The target was a eukaryotic CSN8/PSMD8/EIF3K domain-containing protein.

Target sequence: MDEVRRRLAAGQYAQAARACEDVEIDGAEASQNEALWEVQIACKLIAGDTDGARFSWKRMPDRFRQGPQVQALGKVLETLWRRDFAAFHREKGGHPWCQTLQPLMAALSQEVHAQIEAEIQQAYSTIALQDLCALLAVSREEGIQVVERNGWTLDGDFAHVVEAPAQAEAALPENAIHSLTKYVVHLDSSK

Starting minibinder sequence: GEKEKLVQLREEQAEQIKEDFDLDYPILFDEDGNFFDENGENYMADPVQVRKIAKRLGISDLV

Predicted starting complex, target first:
């Protein structure tokens, strides 16, 4: 837990999620500490690892999934898995997050905004300012700041988007997981 | 032969793995030793679950 706290204080959410996993793997603390699961899931969502967050949801003890914070996290996870950003803003904004989760949900909101902006940059040459604001759940004034911050141009009610650089390819090596399975089976025979 | 022995060891360990990871549904596995949940999802697709199983088997440094 000390390593988790250090990574969170440094804003290193992927590393904080890994630290939570290390605590989960090392001991029975995972069976008694709901915060371990809440932080792990939130950090994975901030890091853009929706699949990892879904797996963490599946691994946690059932009694923790019944809690109001974890239920709200599950709803937020589901909206991001569906990529329904309007639902994300409603679920995230409609729940009174506990003190542990408040800063993580704020960081998540910032990352979702960055993701939406990047997707707009990739997908559009022009977007109506009204649609931009709806996707981000922000006021018109805030939307204008988004246009300026990204270096886009505003022409009346339309934002003209600068062409996005190519994004790094996200690859999940399914073969690595399959190879580990065969390796584990093989090692059992060496006993 | 050796493949059949590995499958038998995995079956004997599956019940302990189910208990150790607090699983509330039957563990299914195939000839290659892959574990599946009740929805047919491969447990080995989850890297953290793989690490927990590897630790249980004493091979953490090989994964």
């Amino acid at each position: 837990m000390d390593e988790v706290r250090r990574r969170l204080a440094a804003g290193q959410y992927a590393q904080a999620a890994r630290a939570c996993e290390d605590v989960e793997i090392d001991g029975a603390e995972a069976s008694q500490n709901e915060a371990l699961w809440e932080v792990q899931i939130a950090c994975k969502l901030i890091a853009g690892d929706t699949d990892g967050a879904r797996f963490s949801w599946k691994r946690m003890p059932d009694r923790f999934r019944q809690g109001p914070q974890v239920q709200a996290l599950g709803k937020v996870l589901e909206t991001l898995w569906r990529r329904d950003f309007a639902a994300f803003h409603r679920e995230k904004g409609g729940h009174p997050w506990c003190q542990t989760l408040q800063p993580l949900m704020a960081a998540l909101s910032q990352e979702v905004h960055a993701q939406i902006e990047a997707e707009i940059q990739q997908a559009y040459s022009t977007i109506a300012l009204q649609d931009l604001c709806a996707l981000l759940a922000v006021s018109r004034e805030e939307g204008i700041q988004v246009v300026e911050r990204n270096g886009w141009t505003l022409d009346g009610d339309f934002a003209h988007v600068v062409e996005a650089p190519a994004q790094a390819e996200a690859a999940l090596p399914e073969n690595a997981i399959h190879s580990l399975t065969k390796y584990v089976v093989h090692l059992d025979s060496s006993k | 032969g050796e493949k059949e022995k590995l499958v038998q060891l995995r079956e004997e360990q599956a019940e302990q793995i189910k208990e150790d990871f607090d699983l509330d549904y039957p563990i299914l596995f195939d000839e290659d030793g892959n574990f599946f949940d009740e929805n047919g999802e491969n447990y080995m697709a989850d890297p953290v679950q793989v690490r927990k199983i590897a630790k249980r088997l004493g091979i953490s440094d090989l994964v």

All structures and outcomes here came from computational prediction, and none was measured in a lab.

The first design put glutamine in place of the binder's Gly33, valine in place of Arg51 and phenylalanine in place of Leu57. Only Arg51, on the second helix, had steadily touched the target, pairing with its Asp22 and resting on Ile25, though near the like-charged Arg18. Predicted binding was weaker, and no reliable pose emerged. Losing the salt bridge may have contributed.

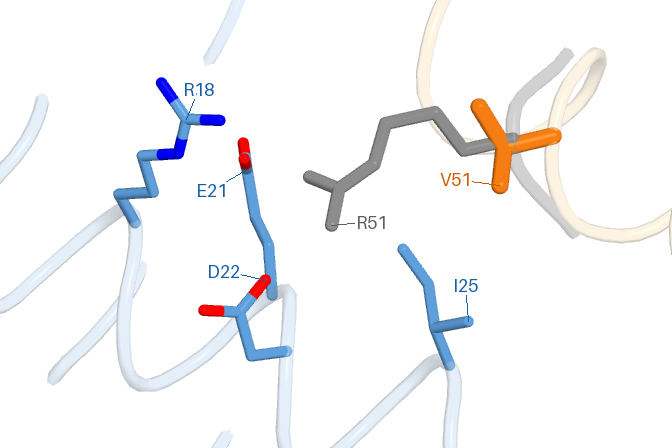
Valine (orange) in place of binder Arg51 (gray), with target Arg18, Glu21, Asp22 and Ile25 (blue). Throughout, dashed lines are the polar contacts of just the one model drawn; the text goes by what most predictions agree on, which may be fewer bonds.

Next came methionine in place of the binder's Gln13, valine in place of Ala45 and isoleucine in place of Lys52. Gln13 had no lasting contact, and Ala45 grazed target Phe55. Lys52 lay against target Glu24 and Ile25, forming a salt bridge with Glu24 but sitting close to Arg59. This design was expected to be a much stronger binder, and all three substitutions entered the running best. The pose shifted, and Ile52 lightly touched those same target residues, while Met13 and Val45 added no contacts. Relieving repulsion from Arg59 perhaps outweighed the lost salt bridge.

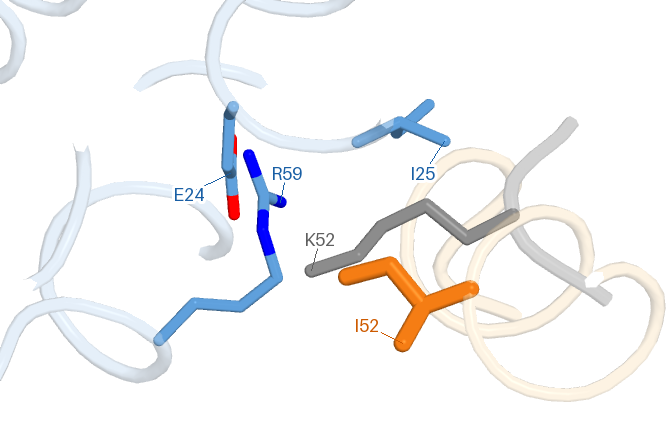
Isoleucine in place of binder Lys52, with target Glu24, Ile25 and Arg59.

The third design had phenylalanine in place of both Leu6 and Val48, and isoleucine in place of Arg51. Binder Leu6 had no steady contact, Val48 nestled against target Glu21, Ile25 and Arg59, and Arg51 paired with target Asp22. Predicted binding was much weaker. In a shifted pose, Phe6 reached target Val184 and Leu187 and Phe48 added Glu24, but Ile51 only brushed Ile25, and binder Lys55 lost its hydrogen bond to that residue's backbone. The extra packing apparently could not replace the polar interactions.

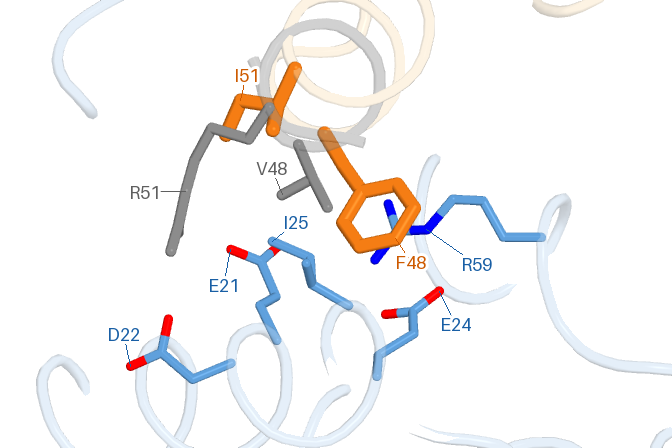
Phenylalanine in place of binder Val48 and isoleucine in place of Arg51, with target Glu21, Asp22, Glu24, Ile25 and Arg59.

Isoleucine in place of the binder's Lys3, tryptophan in place of Asp20 and threonine in place of Phe29 followed. Of these, only Asp20, on the first helix, had met the target, at Lys58. Predicted binding was about the same, so the running best stood. Trp20 spread across target Arg54, Phe55 and Lys58, suggesting that more coverage here offered little.

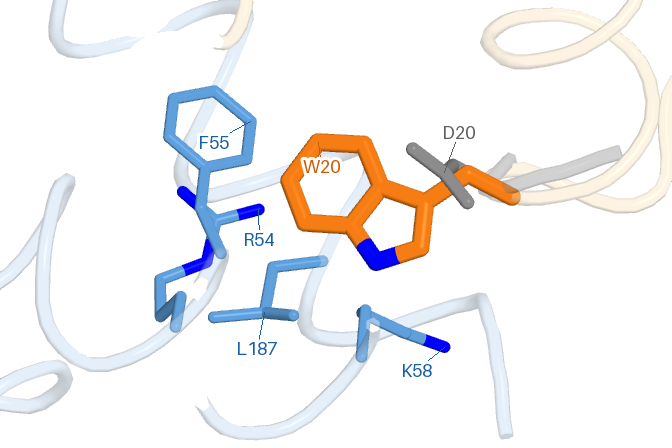
Tryptophan in place of binder Asp20, the earlier binder overlaid on the new pose, with target Arg54, Phe55, Lys58 and Leu187.

The fifth design carried asparagine in place of Asp20, leucine in place of Met44 and isoleucine in place of Val50. Binder Asp20 leaned on target Lys58, the loop residue Met44 covered target Asp51 and Phe55, and Val50 had no stable partner. Expected binding was essentially unchanged, and nothing was kept. Asn20 and Leu44 preserved the old contacts, so position 20 seemed not to need a charge, and leucine seemed an adequate hydrophobic stand-in for methionine.

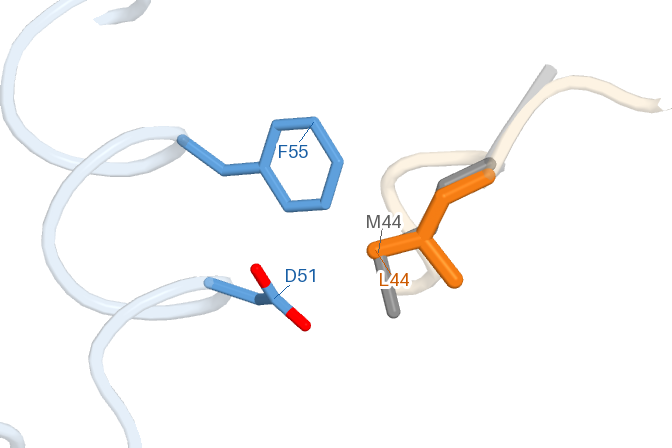
Leucine in place of binder Met44, with target Asp51 and Phe55.

Arginine in place of the binder's Val7, tryptophan in place of Arg10 and phenylalanine in place of Val63 changed positions without steady target contacts. Predicted binding stayed level with the running best, which was retained. The new side chains found no partners either, probably explaining the indifference.

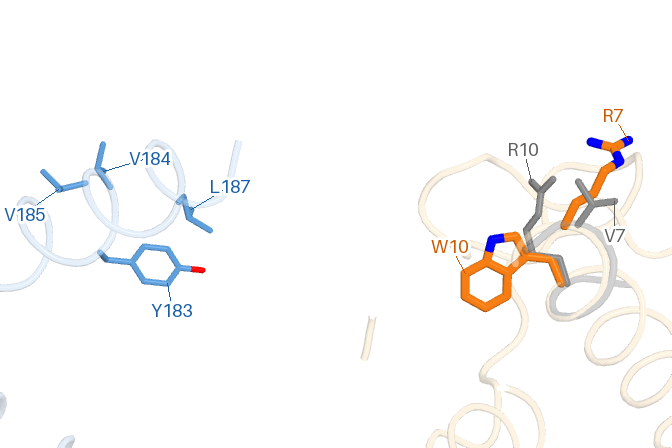
Arginine in place of binder Val7 and tryptophan in place of Arg10, with target Tyr183, Val184, Val185 and Leu187.

The seventh design used isoleucine in place of Leu9, aspartate in place of Val48 and leucine in place of Arg51. Binder Leu9 made no regular contact, whereas Val48 and Arg51 both pressed on target Ile25, beside Glu21 and Asp22 respectively. It was expected to be a far weaker binder and had no dependable pose. Adding a negative charge while removing a positive one plausibly suited this acidic surface poorly.

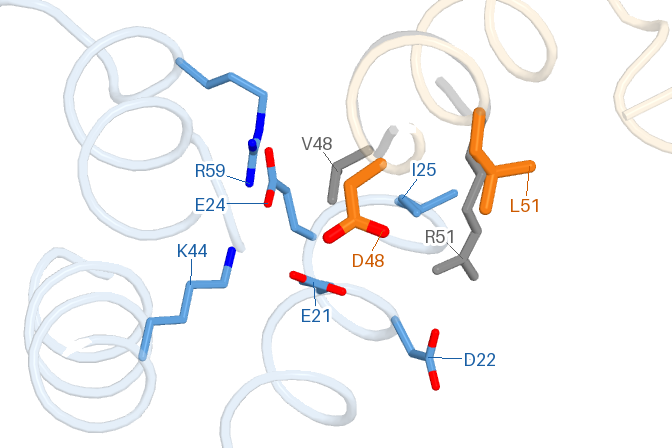
Aspartate in place of binder Val48 and leucine in place of Arg51, overlaid on the earlier pose, with target Glu21, Asp22, Glu24, Ile25, Lys44 and Arg59.

Tyrosine in place of both Leu6 and Asp20 was then combined with asparagine in place of Arg51. Binder Leu6 was unengaged, Asp20 touched target Lys58, and Arg51 bridged to target Asp22. Predicted binding weakened. Tyr6 found no partner, Tyr20 covered target Arg54, Phe55 and Lys58, and Asn51 merely skimmed Ile25. Since tryptophan had made similar contacts at position 20 without apparent harm, the missing salt bridge was the likelier cause.

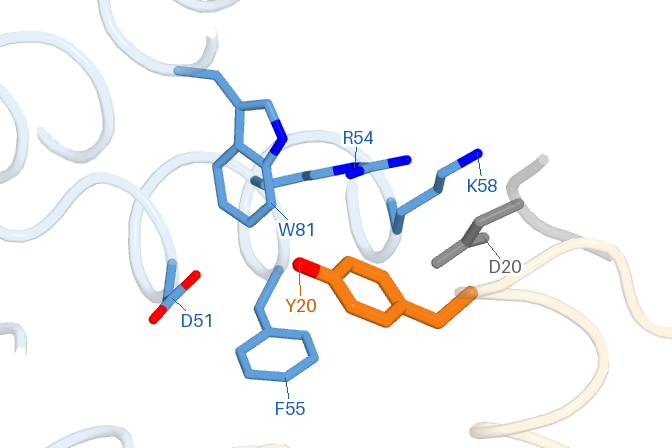
Tyrosine in place of binder Asp20, with target Asp51, Arg54, Phe55, Lys58 and Trp81.

The ninth design put proline in place of the binder's Asp46, methionine in place of Lys55 and threonine in place of the noncontacting Val63. Asp46, just before the second helix, lay on target Phe55 and paired with Arg59. Lys55 bonded to the backbone of target Ile25 and paired with Asp26. Predicted binding fell sharply, leaving the pose uncertain. Neither proline nor methionine could form a salt bridge, so either loss might have mattered.

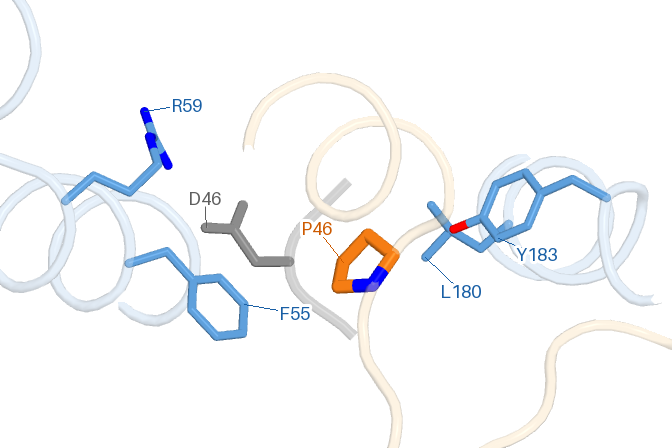
Proline in place of binder Asp46, overlaid on the earlier pose, with target Phe55, Arg59, Leu180 and Tyr183.

Glutamine in place of the binder's Phe29, alanine in place of Glu31 and proline in place of Val45 came next. Only Val45 had touched the target, glancing off Phe55. Predicted binding hardly changed, and the running best remained. Pro45 kept that slight contact and the others made none, consistent with peripheral roles.

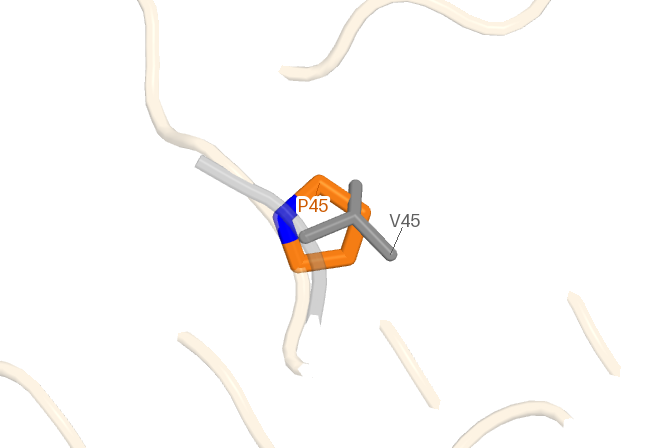
Proline in place of binder Val45, the earlier binder overlaid on the new pose, with no target residue near enough to show.

The eleventh design had tyrosine in place of both Phe29 and Val48, and asparagine in place of Arg51. Binder Phe29 had no steady contact, Val48 sat among target Glu21, Ile25 and Arg59, and Arg51 paired with target Asp22. A much weaker binder was predicted, without a trustworthy pose. The drop exceeded that of the earlier Asn51 design, hinting that a ring at position 48 crowded the site, although the accompanying substitutions differed.

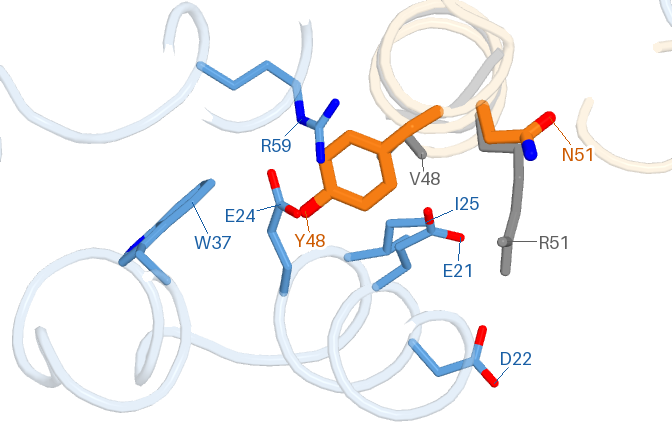
Tyrosine in place of binder Val48 and asparagine in place of Arg51, overlaid on the earlier pose, with target Glu21, Asp22, Glu24, Ile25, Trp37 and Arg59.

Tyrosine in place of both Leu6 and Leu9 accompanied glutamate in place of Met44. The binder's leucines had no lasting contacts, while Met44 covered target Asp51 and Phe55. Predicted binding was far weaker. Glu44 still met Phe55 but no longer Asp51, and neither tyrosine engaged the target. Repulsion between the carboxylates would fit the earlier tolerance of leucine, though the tyrosines could also have disturbed the binder's fold.

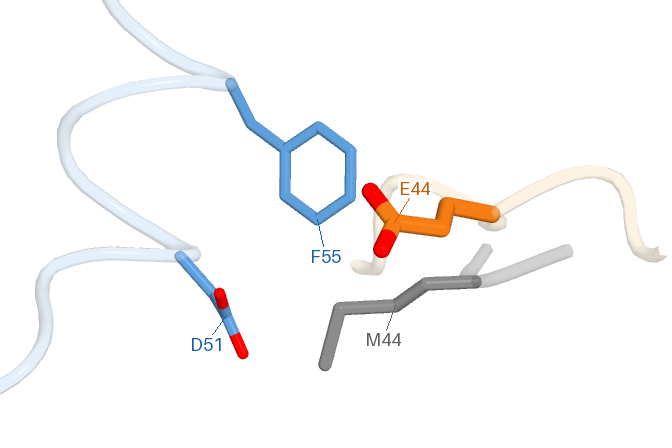
Glutamate in place of binder Met44, with target Asp51 and Phe55.

The thirteenth design placed tyrosine in place of the binder's Phe21, glutamate in place of its Asp22 and alanine in place of Val45, restoring the original residue there. Only Val45 had made contact, faintly, with target Phe55. Predicted binding was stronger, and this became the running best with all three substitutions. In a shifted pose, Tyr21 just reached target Arg54, Glu22 had no steady partner, and Ala45 still grazed Phe55. These small differences did not clearly explain the gain.

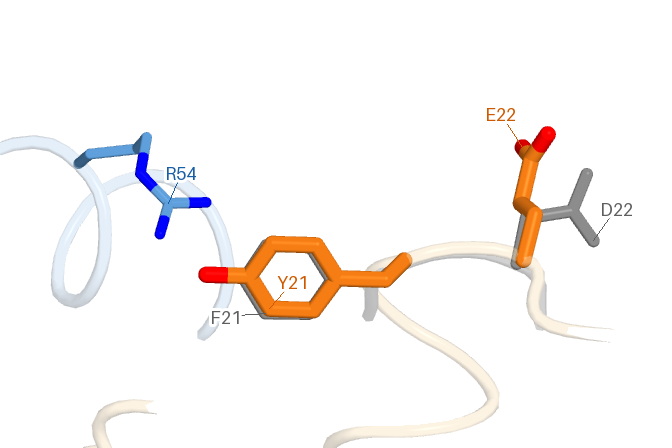
Tyrosine in place of binder Phe21 and glutamate in place of binder Asp22, the earlier binder overlaid on the new pose, with target Arg54.

Glutamate in place of both Leu6 and Ala45 was tried with tyrosine in place of Glu31. Among these binder residues, only Ala45 brushed the target, at Phe55. The design was expected to bind much more weakly. It adopted a different pose, yet Glu45 still brushed Phe55 and the others made no steady contact, leaving the loss unexplained.

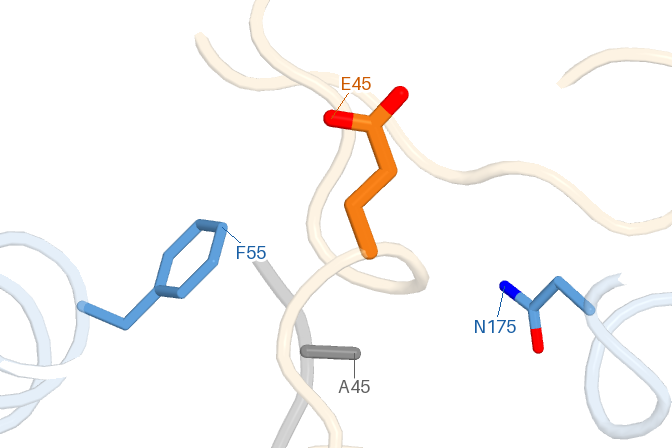
Glutamate in place of binder Ala45, the earlier binder overlaid on the new pose, with target Phe55 and Asn175.

The fifteenth design introduced tyrosine in place of the binder's Arg10, glutamate in place of Asn42 and isoleucine in place of Gln49. Only Gln49 had touched the target, lightly, at Arg59. Predicted binding dropped steeply. The pose changed and none of the new residues held a contact, but losing so faint a touch hardly accounted for the result.

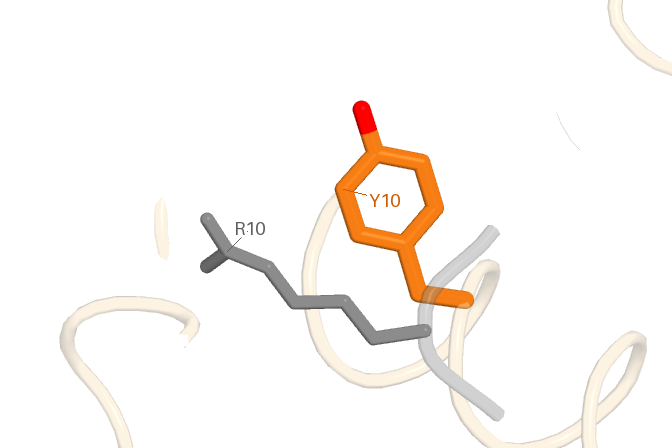
Tyrosine in place of binder Arg10, the earlier binder overlaid on the new pose, with no target residue near enough to show.

Then came tyrosine in place of the binder's Glu41, phenylalanine in place of Asp46 and valine in place of Ile52. Glu41 grazed target Lys182, Asp46 rested on Phe55 and paired with Arg59, and Ile52 skimmed Glu24, Ile25 and Arg59. Predicted binding was much weaker, with no settled pose. As with proline at position 46, losing the Arg59 salt bridge was a plausible cause, though not an isolated one.

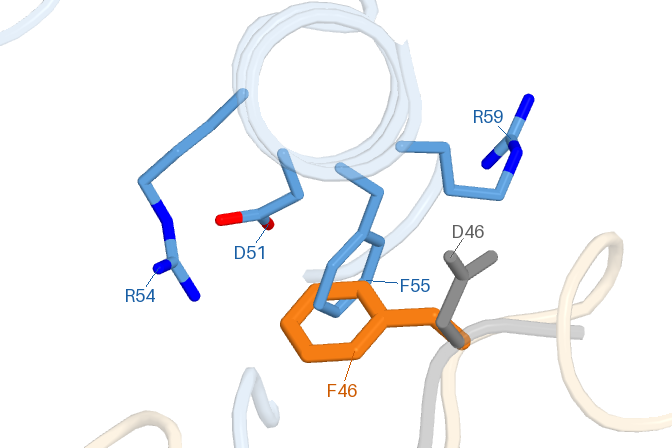
Phenylalanine in place of binder Asp46, overlaid on the earlier pose, with target Asp51, Arg54, Phe55 and Arg59.

The thirteenth design was the overall best, with a confidently modelled interface and much stronger predicted binding than the start. It retained Met13, Tyr21, Glu22 and Ile52 as substitutions.

Its sequence: GEKEKLVQLREEMAEQIKEDYELDYPILFDEDGNFFDENGENYMADPVQVRIIAKRLGISDLV

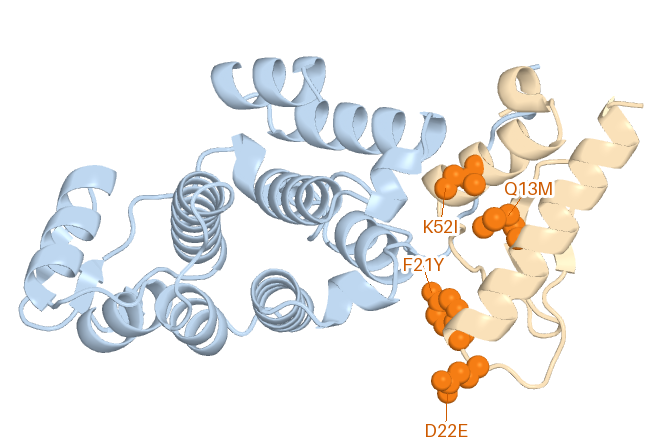
The final complex, with the target pale blue, the binder pale orange and side chains that differ from the start as orange spheres.

The predictions favored a binder whose second helix and preceding loop matched the target's charges around the hydrophobic Ile25 and Phe55. That meant aspartate at binder position 46 for target Arg59, arginine at 51 for target Asp22, and lysine at 55 for target Asp26 and the Ile25 backbone. Between these, they favored methionine or leucine at 44 and the unvaried Pro47 against target Phe55, compact valine at 48 against Ile25, and uncharged isoleucine at 52 near Arg59. Extra bulk at position 20 brought no evident benefit. They disfavored designs that removed those three salt bridges, put acidic residues at 44, 45 or 48, placed a ring at 48, or replaced Leu6. Because substitutions always came together, each preference remained an inference.